# A helical minibinder and a response regulator

The target was a two-component system response regulator from Hyphomicrobiales, possibly a single domain of it: MKIFMVVDDSPVIRKVLKRILEDMDIVVVEASDITQARQMCAQSMPDGILVDWDLPGDDSIEFISWLSPKMKDHGGKILYCTSELLVVEMTKAKRAGADGFLLKPFDRQIIERKMLEFGILETALNAA

The starting binder had 78 residues: SIERELRRLARIRQRLLDEMMEIMSRNPEFFAHFDHDDEDHGELAKTPHDRRVYRTFQSLKSAYRTVTAQMDILRALQ

Predicted structure:
């Protein structure tokens, strides 16, 4: 059973992601800010984490930089989430350790593809 | 429906972004100087390889912008 953390200050976004991921038998943990996310990751690392680009107060890219070596040791993956094409910011996030990128808006099929790419979800054919 | 078409376009746009990010990942030295969203980055393409990279990236970016514009039109109809 895989654990996925969602770091986004939008209750609507967190609720949508939780529903989609739980339908895939993925356990979801939520954080509304980086302070909460950092504390939670210090206690237990998830198999994947979504970090929204626009979080209040704290720098998402600095958080990814702090998180990346710990996630690599755990075998987990980092997804950086934006609402638009931000080439400069995405370059910074990739250098900080982001493993992939997600655009808003998304749907179940987009999330499923990312979970497969990360190895968090296996195809039904592979699981048979 | 407008909602079904928006989902289809969002999937296409996500794939275009993923391809752009893959090109950037495979060509770190070329993209190392992209410190701003200036559209004149073509000056950095000095070699035939870099010109091919730039051309491909710009084509993907153009397609991304076209899909985004289509999504904006559909959202305005709702």
């Amino acid at each position: 059973m895989k654990i996925f953390m969602v770091v986004d200050d939008s209750p609507v976004i967190r609720k949508v992601l939780k529903r989609i991921l739980e339908d895939m038998d993925i356990v979801v943990v939520e954080a509304s800010d980086i302070t909460q996310a950092r504390q939670m990751c210090a206690q237990s690392m998830p198999d994947g984490i979504l970090v929204d680009w626009d979080l209040p107060g704290d720098d998402s890219i600095e958080f990814i930089s702090w998180l990346s070596p710990k996630m690599k040791d755990h075998g987990g993956k980092i997804l950086y989430c934006t609402s638009e094409l931000l080439v400069v910011e995405m370059t910074k996030a990739k250098r900080a350790g982001a493993d992939g990128f997600l655009l808003k808006p998304f749907d179940r099929q987009i999330i499923e593809r990312k979970m497969l790419e990360f190895g968090i979800l296996e195809t039904a054919l592979n699981a048979a | 429906s407008i909602e079904r078409e928006l989902r289809r376009l969002a999937r296409i746009r996500q794939r275009l972004l993923d391809e752009m990010m893959e090109i950037m990942s495979r060509n770190p030295e070329f993209f190392a100087h992209f410190d701003h969203d200036d559209e004149d980055h073509g000056e950095l393409a000095k070699t035939p390889h870099d010109r091919r990279v730039y051309r491909t990236f710009q084509s993907l970016k153009s397609a991304y912008r076209t899909v985004t514009a289509q999504m904006d039109i559909l959202r305005a109809l709702q």

The site combined a hydrophobic patch on the target (L85, V87, M90 and the strand F101 to L103) with a charged flank (D107, R113, K114 and E117). Binder helix 1 lay across both, supported by helix 3 and a loop.

All structures and outcomes here came from computation, and none was measured. Each mutant was made from, and compared with, the best design so far, called the incumbent. Changes were always in the binder, and residues numbered above 78 belong to the target.

## 1. Q14->R

The change Q14->R in helix 1 produced a large predicted loss. Glutamine had hydrogen-bonded to the backbone of target F101 and L103 while resting against L102, I110 and K114. The mutant could not be placed on the target with confidence. Arginine was plausibly too long for those backbone bonds, and its charge unwelcome beside target K114.

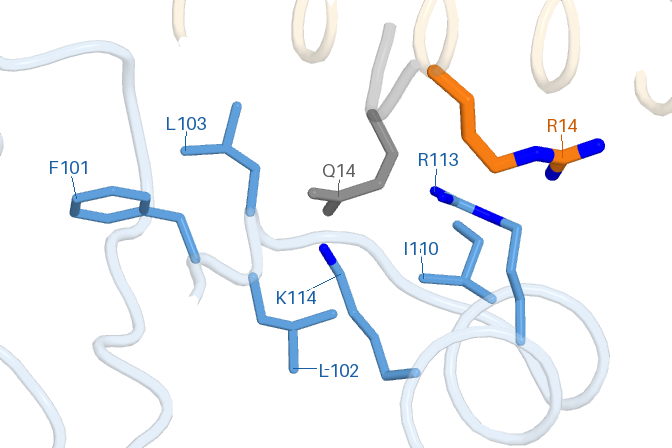
Q14->R near target F101, L103 and K114, with the old side chain gray, the new one orange and target residues blue. Each close-up shows one of several predicted models, with close polar atoms joined by dashes; a bond that most other predictions lack is treated as absent in the text.

## 2. R75->K

R75->K, in helix 3, left the prediction essentially unchanged. Arginine had only grazed target P105, and lysine made no lasting contact. The swap kept the positive charge at a peripheral position and apparently had little to disturb. The starting design remained the incumbent.

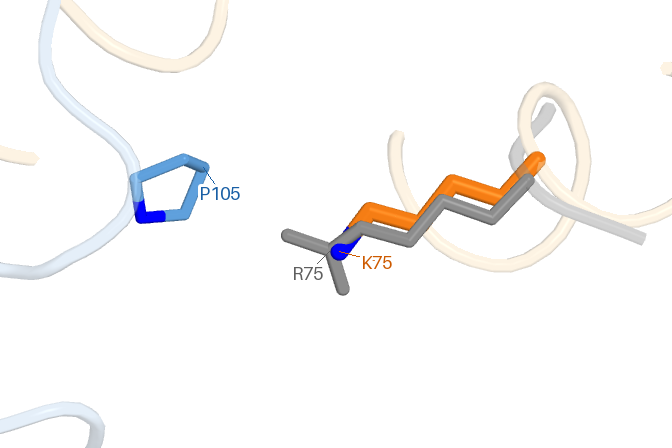
R75->K shown with target P105.

## 3. L17->V and A32->E

Together, L17->V in helix 1 and A32->E in helix 2 gave a predicted gain, and both were carried forward. Leucine had touched target M90, F101 and L103, whereas the shorter valine kept only L103. Alanine had scarcely reached target R95, but glutamate lay against it, bringing a negative charge to a positive one. An easier fit at 17, attraction at 32, or both could explain the gain, since neither change was tried alone.

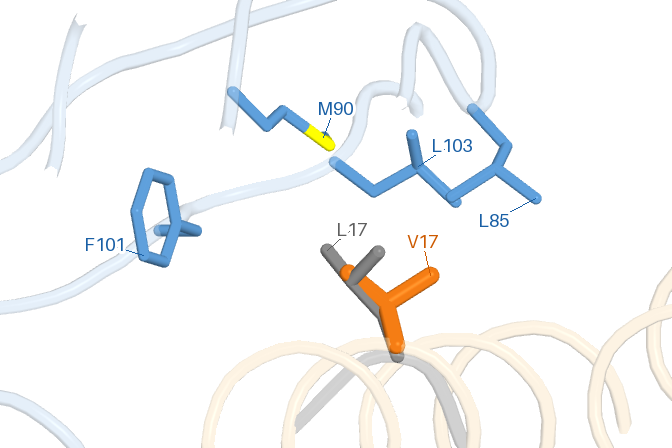
L17->V among target L85, M90, F101 and L103.

## 4. V17->H

A large predicted loss followed V17->H, so valine stayed. Where valine had met target L103, histidine also reached L85, M90 and F101. Elsewhere, binder M24 picked up target V87, and binder K61 left target L85. Wider contact did not make a better design, probably because burying a polar ring among hydrophobic side chains costs it its hydrogen bonds to water.

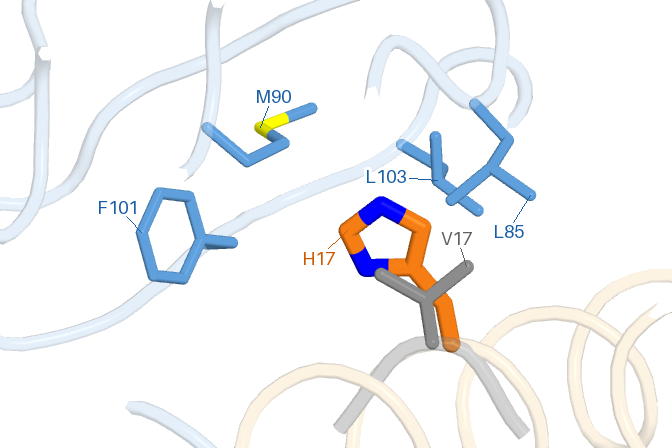
V17->H among target L85, M90, F101 and L103.

## 5. M21->V and S25->K

Pairing M21->V with S25->K, both in helix 1, brought a predicted loss. Methionine had spanned target M90 and F101, while valine reached only F101. Lysine pressed against target K94, which serine had merely brushed, and binder R13, F34 and K61 gave up hydrophobic contacts. Thinner packing or the meeting of like charges may have been responsible. Neither change was kept.

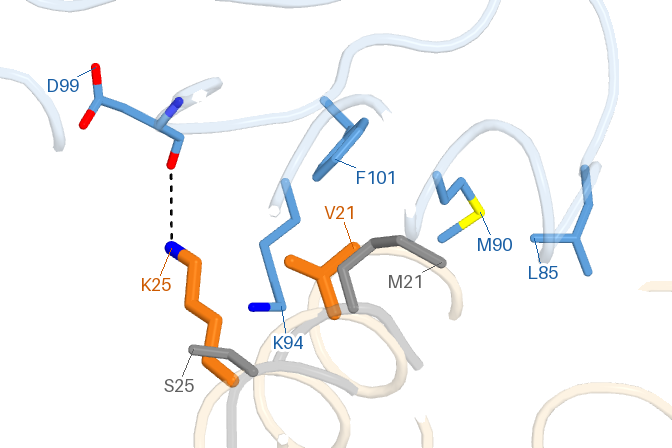
M21->V and S25->K near target M90, K94 and F101.

## 6. A10->L

With A10->L in helix 1, there was neither predicted gain nor loss. Alanine had sat at the edge of target P105 and I110, and leucine settled against F106 and I110. Meanwhile binder R7 parted from target D107, and binder M71 from target P105, perhaps cancelling the benefit. The incumbent kept alanine.

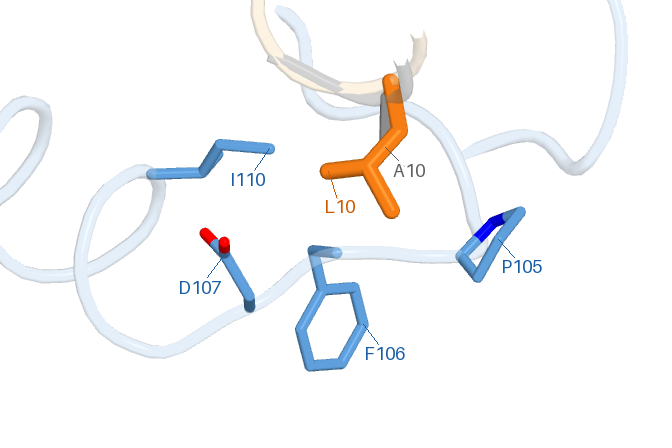
A10->L beside target P105, F106 and I110.

## 7. H36->D

The loop change H36->D was predicted to be about neutral and was not adopted. Histidine had skimmed target V88, and aspartate only skimmed V87 and V88. This side chain seemed too loosely engaged for its shape or charge to count for much.

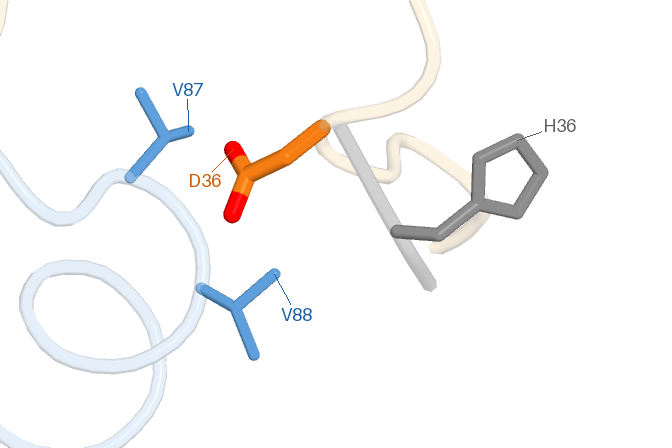
H36->D near target V87 and V88, with the old binder overlaid on the new pose.

## 8. D18->Q

D18->Q, in helix 1, led to a predicted loss. Aspartate had formed salt bridges with target R113 and K114, despite lying near the negative E117. Glutamine hydrogen-bonded to E117 but gave up the bridges, and binder Q14 lost touch with target K114. Attraction to the basic residues apparently mattered more than relief from the acidic neighbour, and aspartate stayed.

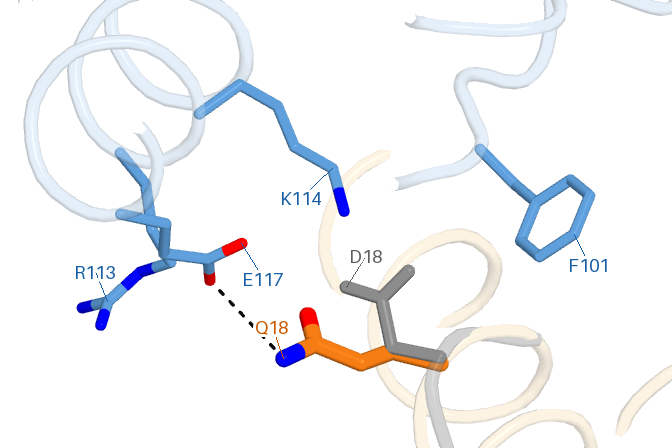
D18->Q facing target R113, K114 and E117.

## 9. M20->L

The prediction hardly moved for M20->L in helix 1, and the incumbent stood. Leucine leaned on target L85 as methionine had, suggesting that either hydrophobic side chain would serve. Other contacts shifted without net effect: binder M24 gained target V87, for example, while binder D18 lost its bridge to target R113.

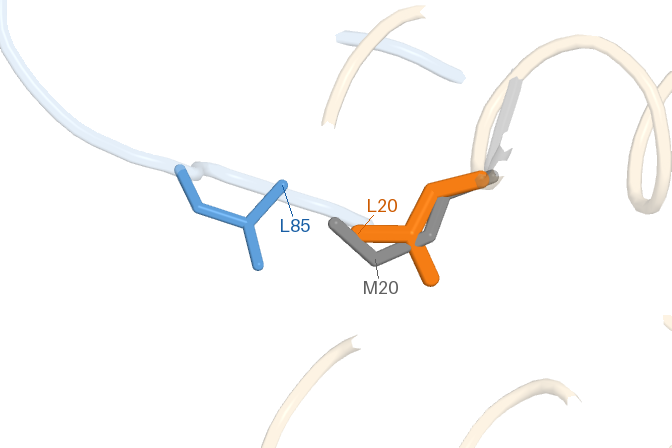
M20->L next to target L85.

## 10. Q14->M and F34->V

The mutant combining Q14->M in helix 1 with F34->V in the loop showed a predicted loss. Methionine fitted against target L102, L103, I110 and K114 but lacked the amide that had bonded to the strand backbone. Position 34 moved from target V87 to V88 and T91. New backbone hydrogen bonds from binder F31 and E32 to target R95 did not rescue the design. The missing amide was a likely cause, although F34->V may have contributed.

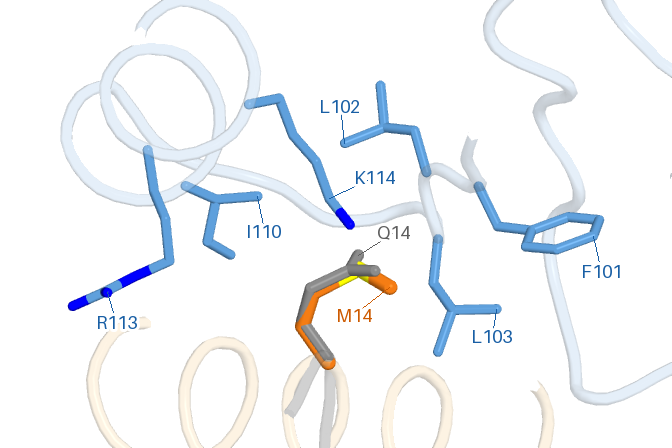
Q14->M near target F101, L102, L103, I110 and K114.

## 11. M20->V

M20->V made no appreciable predicted difference, and methionine was retained. The shorter valine only brushed target L85 and V87, while binder V17 came into contact with L85. Taken with the leucine mutant, this suggested that close packing from position 20 was dispensable.

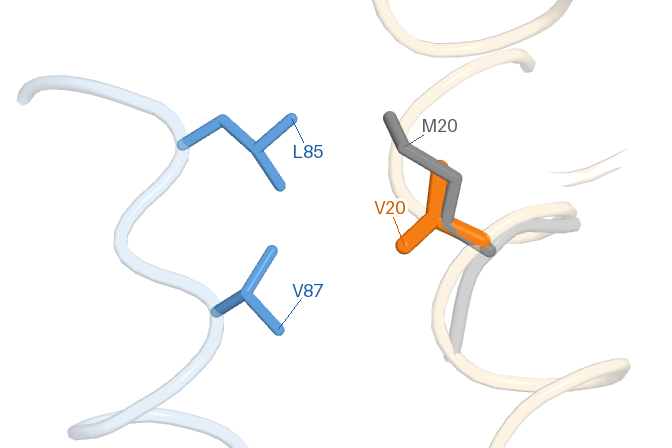
M20->V beside target L85 and V87.

## 12. P28->L

P28->L, in helix 2, yielded a predicted gain and became part of the incumbent. Proline had made only glancing contact with target R95, whereas leucine lay against target K94. Binder M24 also reached K94, and binder V17 added target L85, though binder F34 left target V87. Lysine has a long hydrocarbon stem, which may have offered leucine a hydrophobic surface. Removing proline may also have let the helix settle differently.

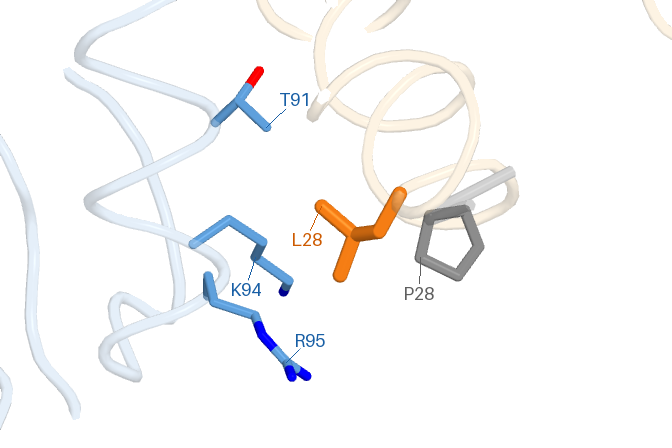
P28->L near target T91, K94 and R95.

## 13. Q14->I and D37->F

Making Q14->I in helix 1 together with D37->F in the loop caused a large predicted loss. Isoleucine lost glutamine's bonds to the target strand and touched P105 instead. Aspartate had nestled against target L86, V87 and V88, hydrogen-bonding to the backbone of V87 and V88, but phenylalanine found no stable partner. The binder shifted, and its R15 replaced its R11 in a salt bridge with target D107. Removing polar anchors at separate places probably freed it to slide, though the share of each change was unknown.

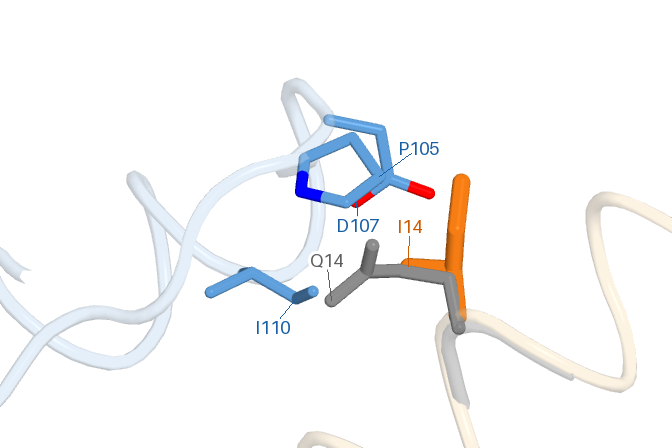
Q14->I near target P105, D107 and I110, with the old binder overlaid on the new pose.

## 14. R11->H and D37->L

For R11->H in helix 1 plus D37->L, the predicted loss was large. Histidine kept arginine's neighbours, target D107, Q109 and I110, but a hydrogen bond replaced the salt bridge to D107. Leucine touched target V87, yet its side chain could not accept hydrogen bonds from the backbone as aspartate had. Either missing interaction, or both, could account for the result.

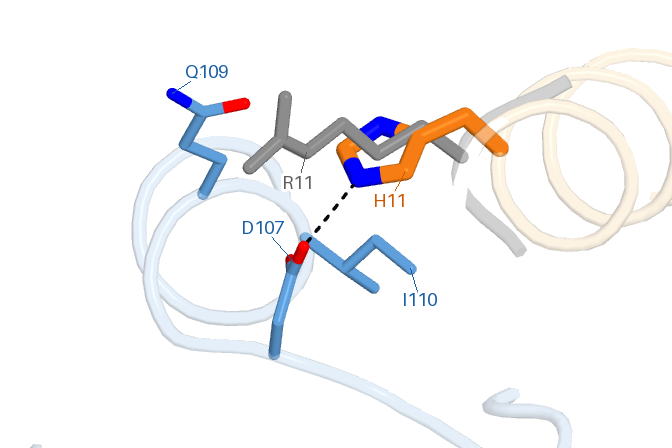
R11->H beside target D107, Q109 and I110.

## 15. E32->W and D37->R

E32->W in helix 2, made with D37->R, resulted in a predicted loss. In the incumbent, glutamate formed a salt bridge with target R95, whereas tryptophan simply rested on K92 and R95. Arginine at 37 held no consistent target contact, and binder L28 came away from target K94. Every mutant lacking D37 had fared worse, which suggested that its backbone bonds mattered, but each also carried a second change.

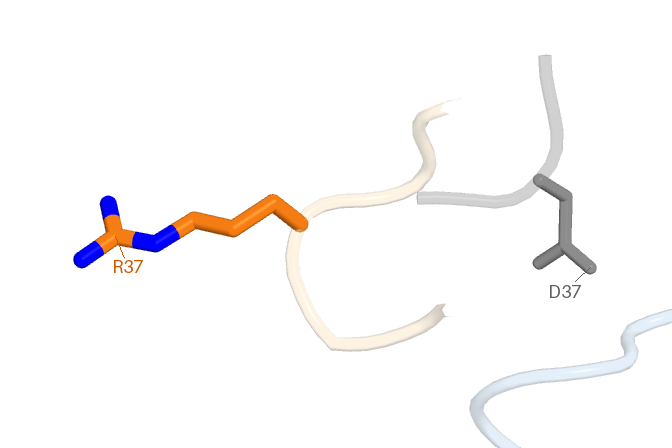
D37->R with the old binder overlaid on the new pose and no target residue close enough to draw.

## 16. M24->I

M24->I, in helix 1, came out level with the incumbent in the prediction and was not kept. Methionine had reached target T91, K94 and F101, while isoleucine retained only T91, and binder V17 lost target L85. The contacts did not explain why this cost so little.

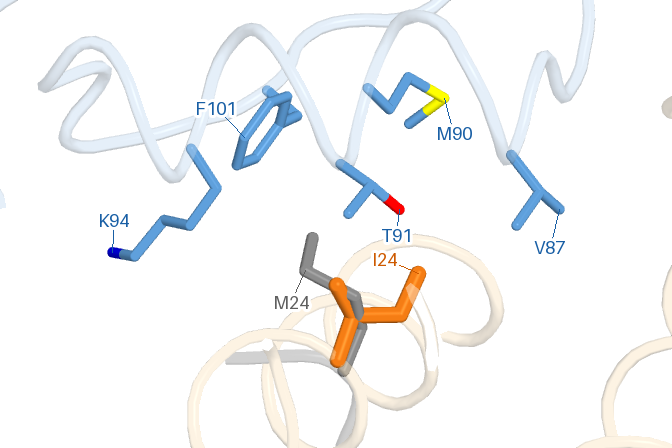
M24->I near target T91, K94 and F101.

## What this target wants from a binder

The best design carried L17->V, P28->L and A32->E, a large predicted gain over the start, and its interface was modelled with confidence.

Its sequence was: SIERELRRLARIRQRLVDEMMEIMSRNLEFFEHFDHDDEDHGELAKTPHDRRVYRTFQSLKSAYRTVTAQMDILRALQ

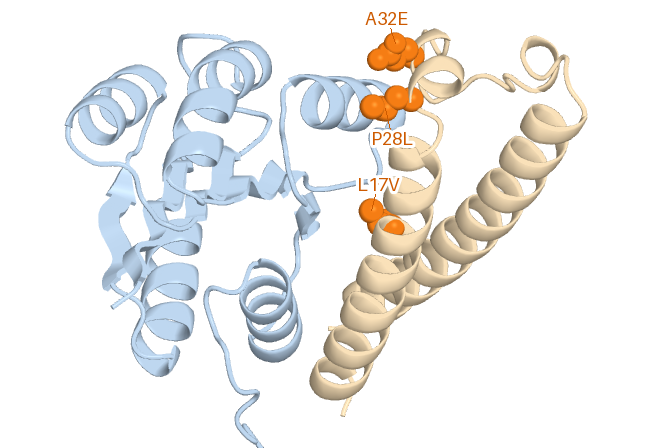
The final complex, with the target pale blue, the binder pale orange and side chains that differ from the start as orange spheres.

The predictions favored hydrophobic packing held in place by polar anchors. The clearest anchor was binder Q14, whose amide bonded to the backbone of target F101 and L103. An acid at binder 18 suited target R113 and K114. Paired changes gave less direct support for binder D37 against the backbone of target V87 and V88, binder R11 against target D107, and binder E32 against target R95.

For packing, the predictions favored a small hydrophobic residue at binder 17, leucine at 28 against target K94, and possibly the reach of methionine at 21. Binder positions 10, 20, 24, 36 and 75 tolerated what was tried. The choices to avoid, by these predictions, were arginine at 14, histidine at 17 and a neutral amide at 18, and probably any replacement at 14 or 37 that gave up hydrogen bonds to the target backbone.